A site that mixes acidic side chains, hydrophobic side chains and the polar backbone of β-strands poses a problem of matching: any polar group that a binder covers loses its water and needs a new partner. Here the site belonged to head decoration protein, and the binder was an antibody Fv.

Target sequence: MSMQEKFETTMDNLFAASQIMPVVNDSMTIKKSQGVLKRGALLDKDGNLCTVDSGKTTISEVYAVLAEDVDTASADKSAPVYLTGEFNEDALSFKTENSAAIADFKPSARKVGIFFKKSI

Starting heavy and light chains: VH: QVQLQQSGADLVRPGASVKLSCTASGFPVLNNLMHWVKQRPEQGLEWIGRIFALHDVTKYAPKFQDKATLTADTSSNTAYLQLSSLTSEDTAVYYCGRGSYIDSWGQGTTLTVSS VL: DIVMTQSQKLMSTSVGDRVSITCKASQIVNKYVAWYQQKPGQSPKPLIYLASKRFTGVPDRFTGSGSGTDFTLTINNVQSDDLADYFCLQTHFLLRTFGAGTKLELK

Co-folded model of the target and the binder:
Amino acid sequence: MSMQEKFETTMDNLFAASQIMPVVNDSMTIKKSQGVLKRGALLDKDGNLCTVDSGKTTISEVYAVLAEDVDTASADKSAPVYLTGEFNEDALSFKTENSAAIADFKPSARKVGIFFKKSI
Amino acid sequence: QVQLQQSGADLVRPGASVKLSCTASGFPVLNNLMHWVKQRPEQGLEWIGRIFALHDVTKYAPKFQDKATLTADTSSNTAYLQLSSLTSEDTAVYYCGRGSYIDSWGQGTTLTVSS
Amino acid sequence: DIVMTQSQKLMSTSVGDRVSITCKASQIVNKYVAWYQQKPGQSPKPLIYLASKRFTGVPDRFTGSGSGTDFTLTINNVQSDDLADYFCLQTHFLLRTFGAGTKLELK
């Protein structure tokens, strides 16, 4: 069957209206003590919500997009993720400290086949 | 048409290594998850690991971490499973599979490890 | 590791009957369960993914249900061609694990 996930699963707008890059699903461990992470959260390779430091000298490298809400309060959790795809910017989330903006994460996301698109 | 064509049956001695192949048609290995699965009649099915060539990332079940090596050659559209230090416990049928939910399977390769 | 338990190893049935094959996960796997049919000497054939969705080409007499830890594959109007092993797979965790299988035979 196709690796591309069809728009059949949710009432949100996470996926861009048009998909050129296939959506590839997998599972990963999401690190504890990050509260409730929402579908569309940008994750680094270690299962942490993407962030930037003061001055943006260190910027998290995007690895995956969280596919389902997950509550990490008490334990590491396994959760489904998207490894590739085209996503509406407005549905993505990350840590907003230090004036983080979606544009900060765009270069690393592109390297792994994750593309940020404006809503139509 | 999606198809996965695996290499032929092999008979090897204990202690040797073997490299099994899985050639895809109808889709590129580059941007598809490629899995390997071991089946012994009395042990059932065991997931060995998966490779995602686009990310250059391979994940293994802990049991196979020191036994198996997964690689891919995107120019020949072929995934490989290498098994090292073979013992009789490695005698099995090995399948390759595609996709998040393993929606396509190769025909299987029978490996026999015998003195 | 997540254990997928298929408590019935062998089930006998008759053509036209309805059969339910169960699979229980040792931890919550949400809806991330697939089902496969395997006949002797053949590779597994995909039936169901995401607990309840049929793969392309699978007859609608095969249905899947369940969420969380308890999952069921139901075969309505069993045909003689349905003689096979049936097994589940969980994909919620990176380490994929299979059930040990349920053999379906005709009386």

All structures were computer models, and every effect on binding was predicted from their interfaces rather than measured. Residues marked heavy or light are the binder's, numbered sequentially along each chain rather than by an antibody scheme. Each trial was compared with the parent sequence, the best design up to that point.

In trial 1, light H92->S + light R96->H was predicted to make the antibody bind less strongly. Both positions lay in CDR-L3. Light R96 had formed a salt bridge with target D26, whereas the shorter, mostly neutral histidine only grazed target S27. Light S92 kept the main-chain hydrogen bonds to target S27 and S78, but lost the packing and side-chain hydrogen bond to S78. A new backbone bond from light F93 to target S27 apparently did not compensate.

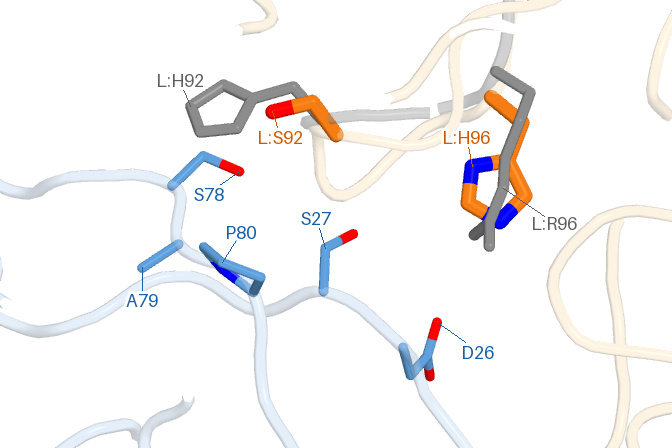
Light H92->S + light R96->H beside target D26, S27 and S78, with old side chains gray, new ones orange and target residues blue. Here and below, any dashes link polar atoms that lie close in one sampled model; some don't hold up in repeat predictions, and the text doesn't count them.

In trial 2, heavy F52->Q + heavy R98->I + light L94->K appeared to impair predicted binding severely. Heavy F52, in CDR-H2, had rested against target V24, L83 and T84. Heavy R98 had lain against target M3, and light L94 had brushed target D26, S27 and S78. The variant could not be placed reliably on the target, so its contacts were unknown and no single substitution could be blamed.

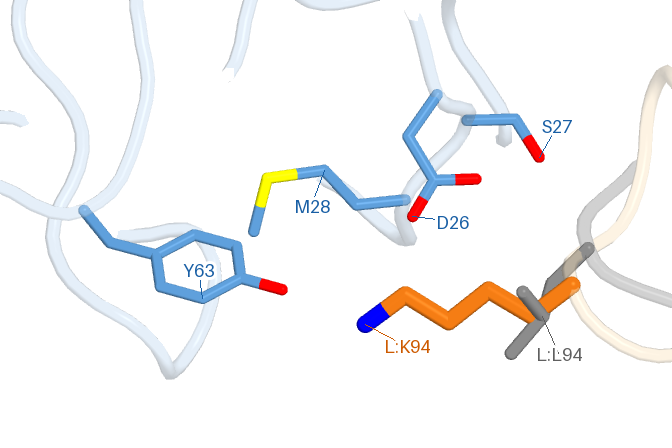
Light L94->K near target D26, S27, M28 and Y63.

Trial 3 tested heavy D103->G, and the computed verdict was roughly neutral. This CDR-H3 aspartate had only skimmed target M1 and S2, and glycine made no lasting contact. The side chain probably contributed little, and the parent sequence was kept.

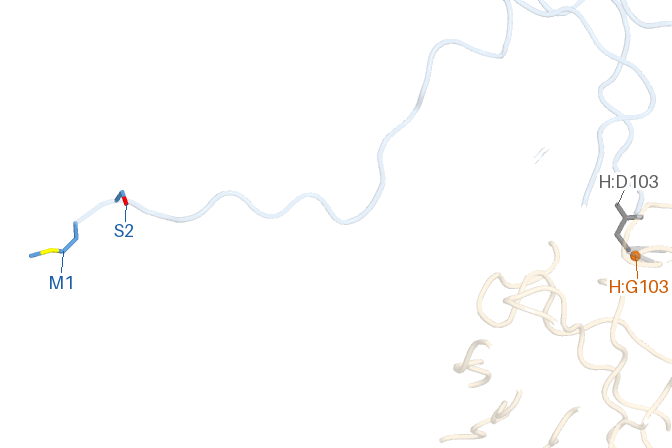
Heavy D103->G near target M1 and S2.

As for heavy F52->N + light Y32->F, trial 4, predicted affinity fell sharply. Light Y32, in CDR-L1, had hydrogen-bonded to target E68 and leaned on target P80. Phenylalanine retained the ring without the hydroxyl, while the heavy substitution removed a ring altogether. No trustworthy bound arrangement emerged, and this trial could not separate the two effects.

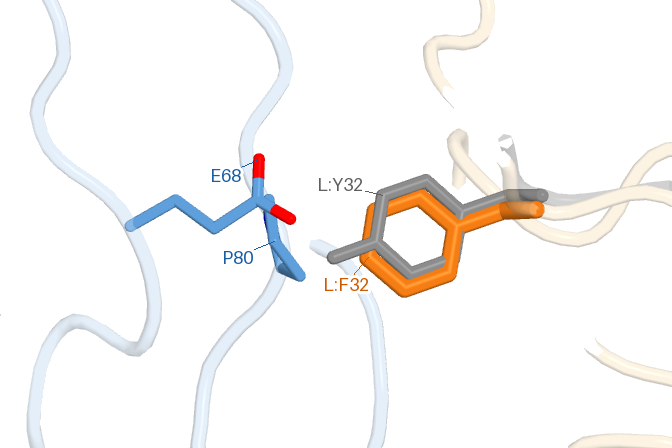
Light Y32->F, overlaid on the parent's pose, with target E68 and P80.

Heavy F52->N alone, in trial 5, greatly weakened modelled binding. The complex was again uncertain, so this substitution was sufficient for a loss like that of trial 4, leaving the value of the light Y32 hydroxyl unresolved. A small polar amide presumably could not cover target V24, L83 and T84 as the broad phenyl ring had.

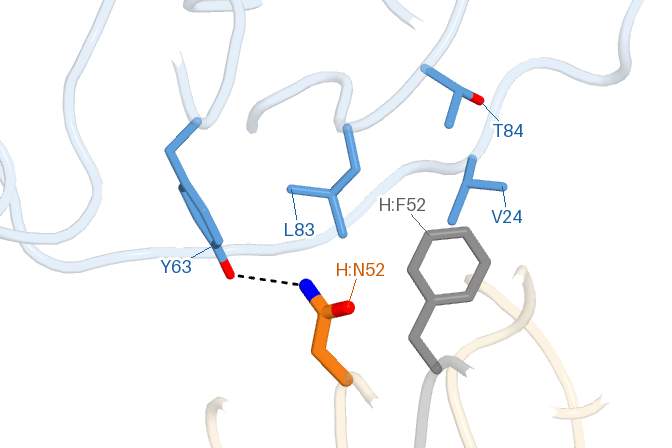
Heavy F52->N among target V24, Y63, L83 and T84.

With heavy N31->Y + light L94->I, trial 6, the antibody was expected to bind more strongly. Heavy N31, in CDR-H1, had scarcely reached target P22 and V24, whereas the larger tyrosine settled against target M21, whose flexible thioether suits an aromatic face. Light I94 gained a backbone hydrogen bond to target S27, perhaps because β-branching adjusted the loop. Either could have supplied the gain, and both entered the parent sequence.

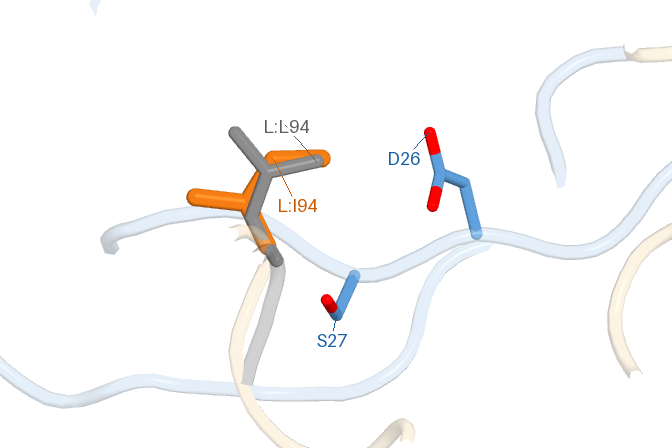
Light L94->I beside target D26 and S27.

In trial 7, light K31->Y appeared to impair binding in the model. The CDR-L1 lysine had made only glancing contact with target E68, and tyrosine found no steady partner. Losing a longer-range attraction between opposite charges may have mattered, but the contacts explained little.

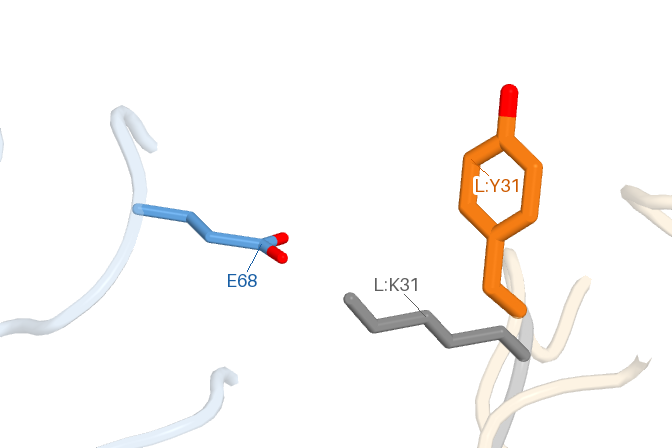
Light K31->Y near target E68.

Trial 8 tested heavy S100->V + light R96->S, and the predicted verdict was a large loss. Heavy S100, in CDR-H3, had touched target N25 and hydrogen-bonded to its backbone. Valine had no hydroxyl for that bond, and light S96 had no charge to offer target D26. Without a dependable model of the complex, the lost salt bridge was only a suspect, though one shared with trial 1.

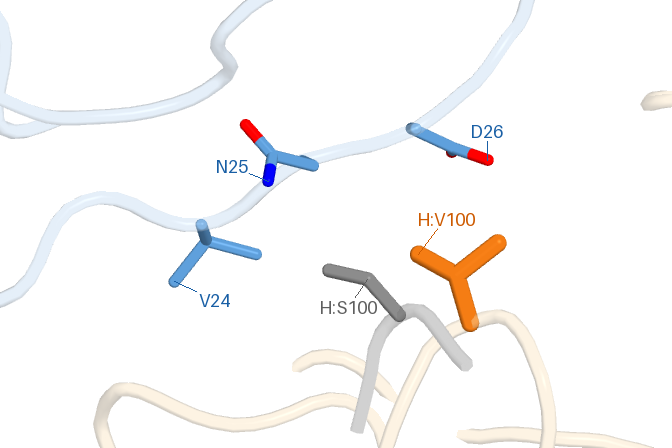
Heavy S100->V beside target V24, N25 and D26.

For heavy H55->V + light I94->F, trial 9, computed affinity declined. Heavy H55, in CDR-H2, had packed against target L83 and V112 and hydrogen-bonded to their backbone; valine kept only the packing against V112. Light F94 lost the backbone bond to target S27. Heavy R50 and V57 picked up contacts with target Y63, but these seemingly did not repay the lost hydrogen bonds.

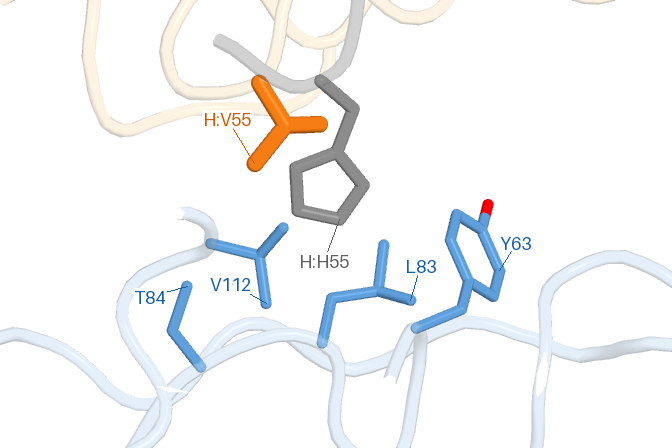
Heavy H55->V among target Y63, L83, T84 and V112.

Light R96->E, in trial 10, weakened predicted binding drastically. The substitution reversed the charge that had paired with target D26, and no credible complex resulted. Repulsion between carboxylates was a likely contributor, and the milder loss in the histidine variant was consistent with a preference for positive charge here.

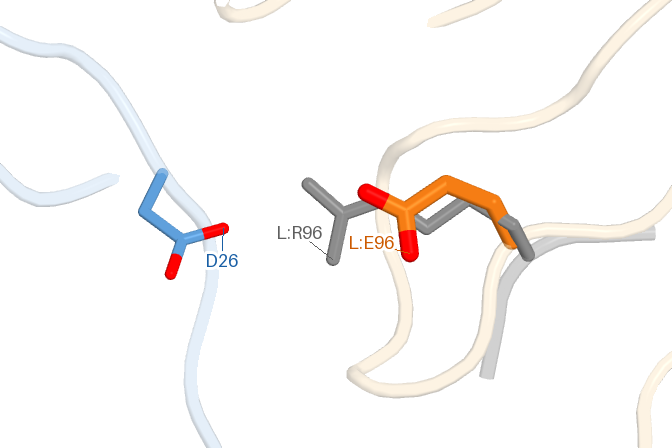
Light R96->E beside target D26.

Edited by heavy R50->Q + light F93->M in trial 11, the antibody was predicted to bind far less strongly. Heavy R50, in CDR-H2, had been the other salt-bridge partner of target D26, and light F93 had rested on target S78. The variant's position was uncertain. Neutral glutamine plausibly left the aspartate less well compensated, although the loss of the light-chain ring could also have contributed.

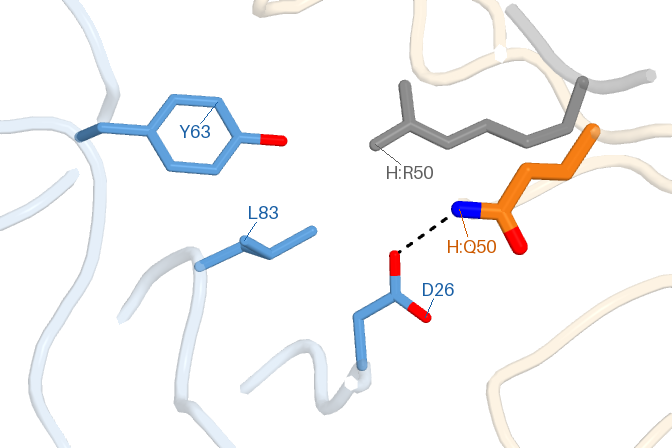
Heavy R50->Q with target D26, Y63 and L83.

In trial 12, heavy F52->D + heavy L54->D appeared to damage computed binding badly. Heavy L54 had sat at the fringe of target T84, V112 and G113, next to the patch covered by heavy F52. No reliable geometry was obtained, but carboxylates are costly to strip of water, and this largely nonpolar surface probably offered little in return.

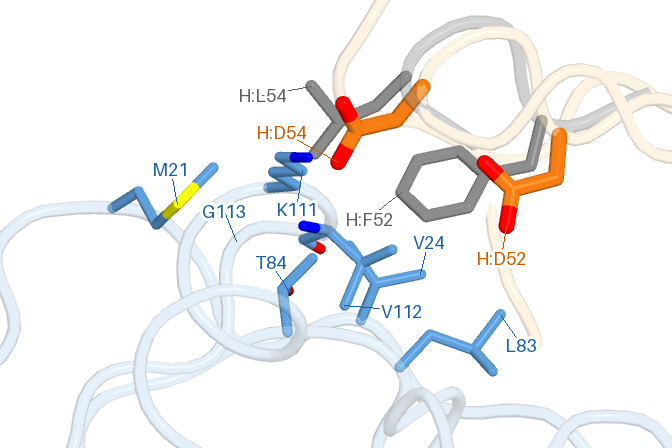
Heavy F52->D + heavy L54->D, overlaid on the parent's pose, with target M21, V24, L83, T84 and V112.

Trial 13 tested heavy L54->Y + heavy S100->F + light K31->Y, and the computed verdict was a gain. Heavy Y54 spread across target M21, T84, V112 and G113, covering surface that leucine had hardly reached. Heavy F100 exchanged serine's hydrogen bond for packing against target F7, N25 and D26, so that bond was dispensable in this setting. Light Y31 again had no steady contact and had been unfavorable alone, which suggested that the gain came from one or both heavy-chain rings. All three substitutions passed into the parent sequence.

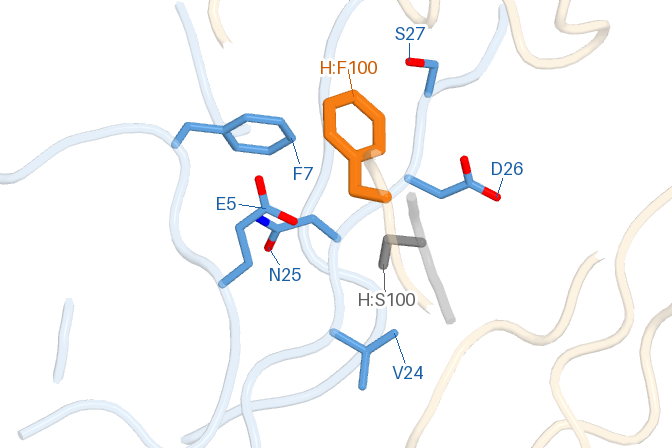
Heavy S100->F among target F7, V24, N25 and D26.

With light H92->L, trial 14, predicted affinity improved. Leucine gave up the hydrogen bonds to target S78, kept the backbone bond to target S27, and packed against target A79 as well as S78. Nonpolar coverage seemed more useful here than histidine's polarity, a reading compatible with trial 1, where serine had lost the packing. This variant became the parent sequence.

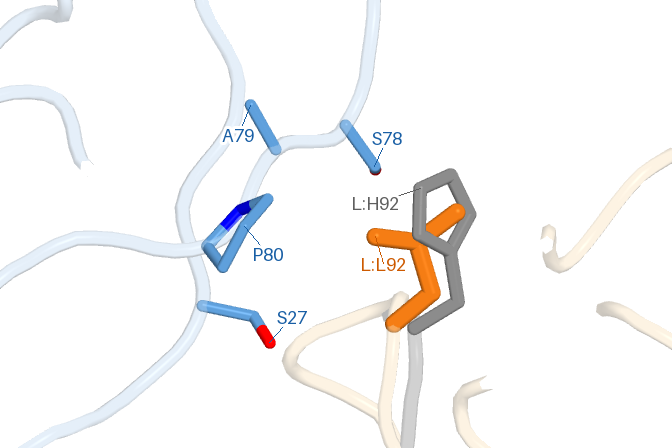
Light H92->L beside target S27, S78, A79 and P80.

Heavy Y31->E + heavy F52->I + light Y32->L, in trial 15, greatly weakened modelled binding. Rings were removed from target M21 and P22, from the patch around target V24, and from target E68 and P80, along with the hydroxyl that had bonded to E68. The variant could not be positioned with confidence, and the loss could not be divided among the substitutions.

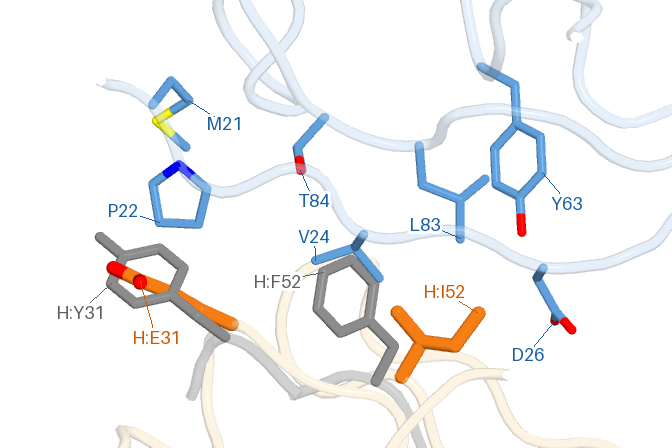
Heavy Y31->E + heavy F52->I with target M21, P22, V24, L83 and T84.

Given heavy F52->L + heavy H55->L in trial 16, the antibody was expected to bind far less strongly. Heavy L52 reached target V24 but no longer L83 or T84, and heavy L55 touched target V112 without histidine's bonds to the backbone. Heavy Y101 gained a contact with target K6, to no evident benefit. Hydrophobicity alone seemed a poor replacement for the shape and hydrogen bonding of this pair.

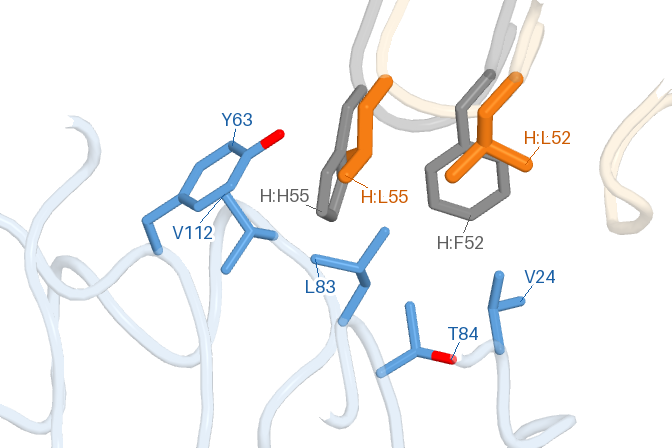
Heavy F52->L + heavy H55->L among target V24, L83, T84 and V112.

The best design was that of trial 14, which had a confidently modelled interface and was predicted to bind far better than the start. It carried heavy N31->Y + heavy L54->Y + heavy S100->F + light K31->Y + light H92->L + light L94->I.

Its sequence: VH: QVQLQQSGADLVRPGASVKLSCTASGFPVLYNLMHWVKQRPEQGLEWIGRIFAYHDVTKYAPKFQDKATLTADTSSNTAYLQLSSLTSEDTAVYYCGRGFYIDSWGQGTTLTVSS VL: DIVMTQSQKLMSTSVGDRVSITCKASQIVNYYVAWYQQKPGQSPKPLIYLASKRFTGVPDRFTGSGSGTDFTLTINNVQSDDLADYFCLQTLFILRTFGAGTKLELK

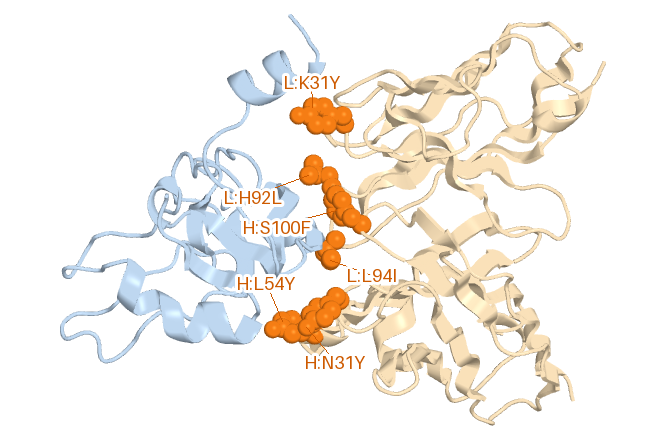
The whole final complex, with the target pale blue, the binder pale orange and side chains that differ from the start as orange spheres.

The predictions favored arginines at heavy 50 and light 96, both paired with target D26, beside a phenylalanine at heavy 52 covering target V24, L83 and T84. The best design also kept histidine at heavy 55 for the target backbone and tyrosine at light 32 for target E68, although these, like heavy R50, were never changed alone. Gains came with broader packing around that core: leucine at light 92 and, in combinations, tyrosines at heavy 31 and 54, phenylalanine at heavy 100 and isoleucine at light 94. The predictions disfavored variants that removed or reversed positive charge near target D26, put acids against the nonpolar patch, or replaced the heavy 52 ring with either a polar or an aliphatic side chain.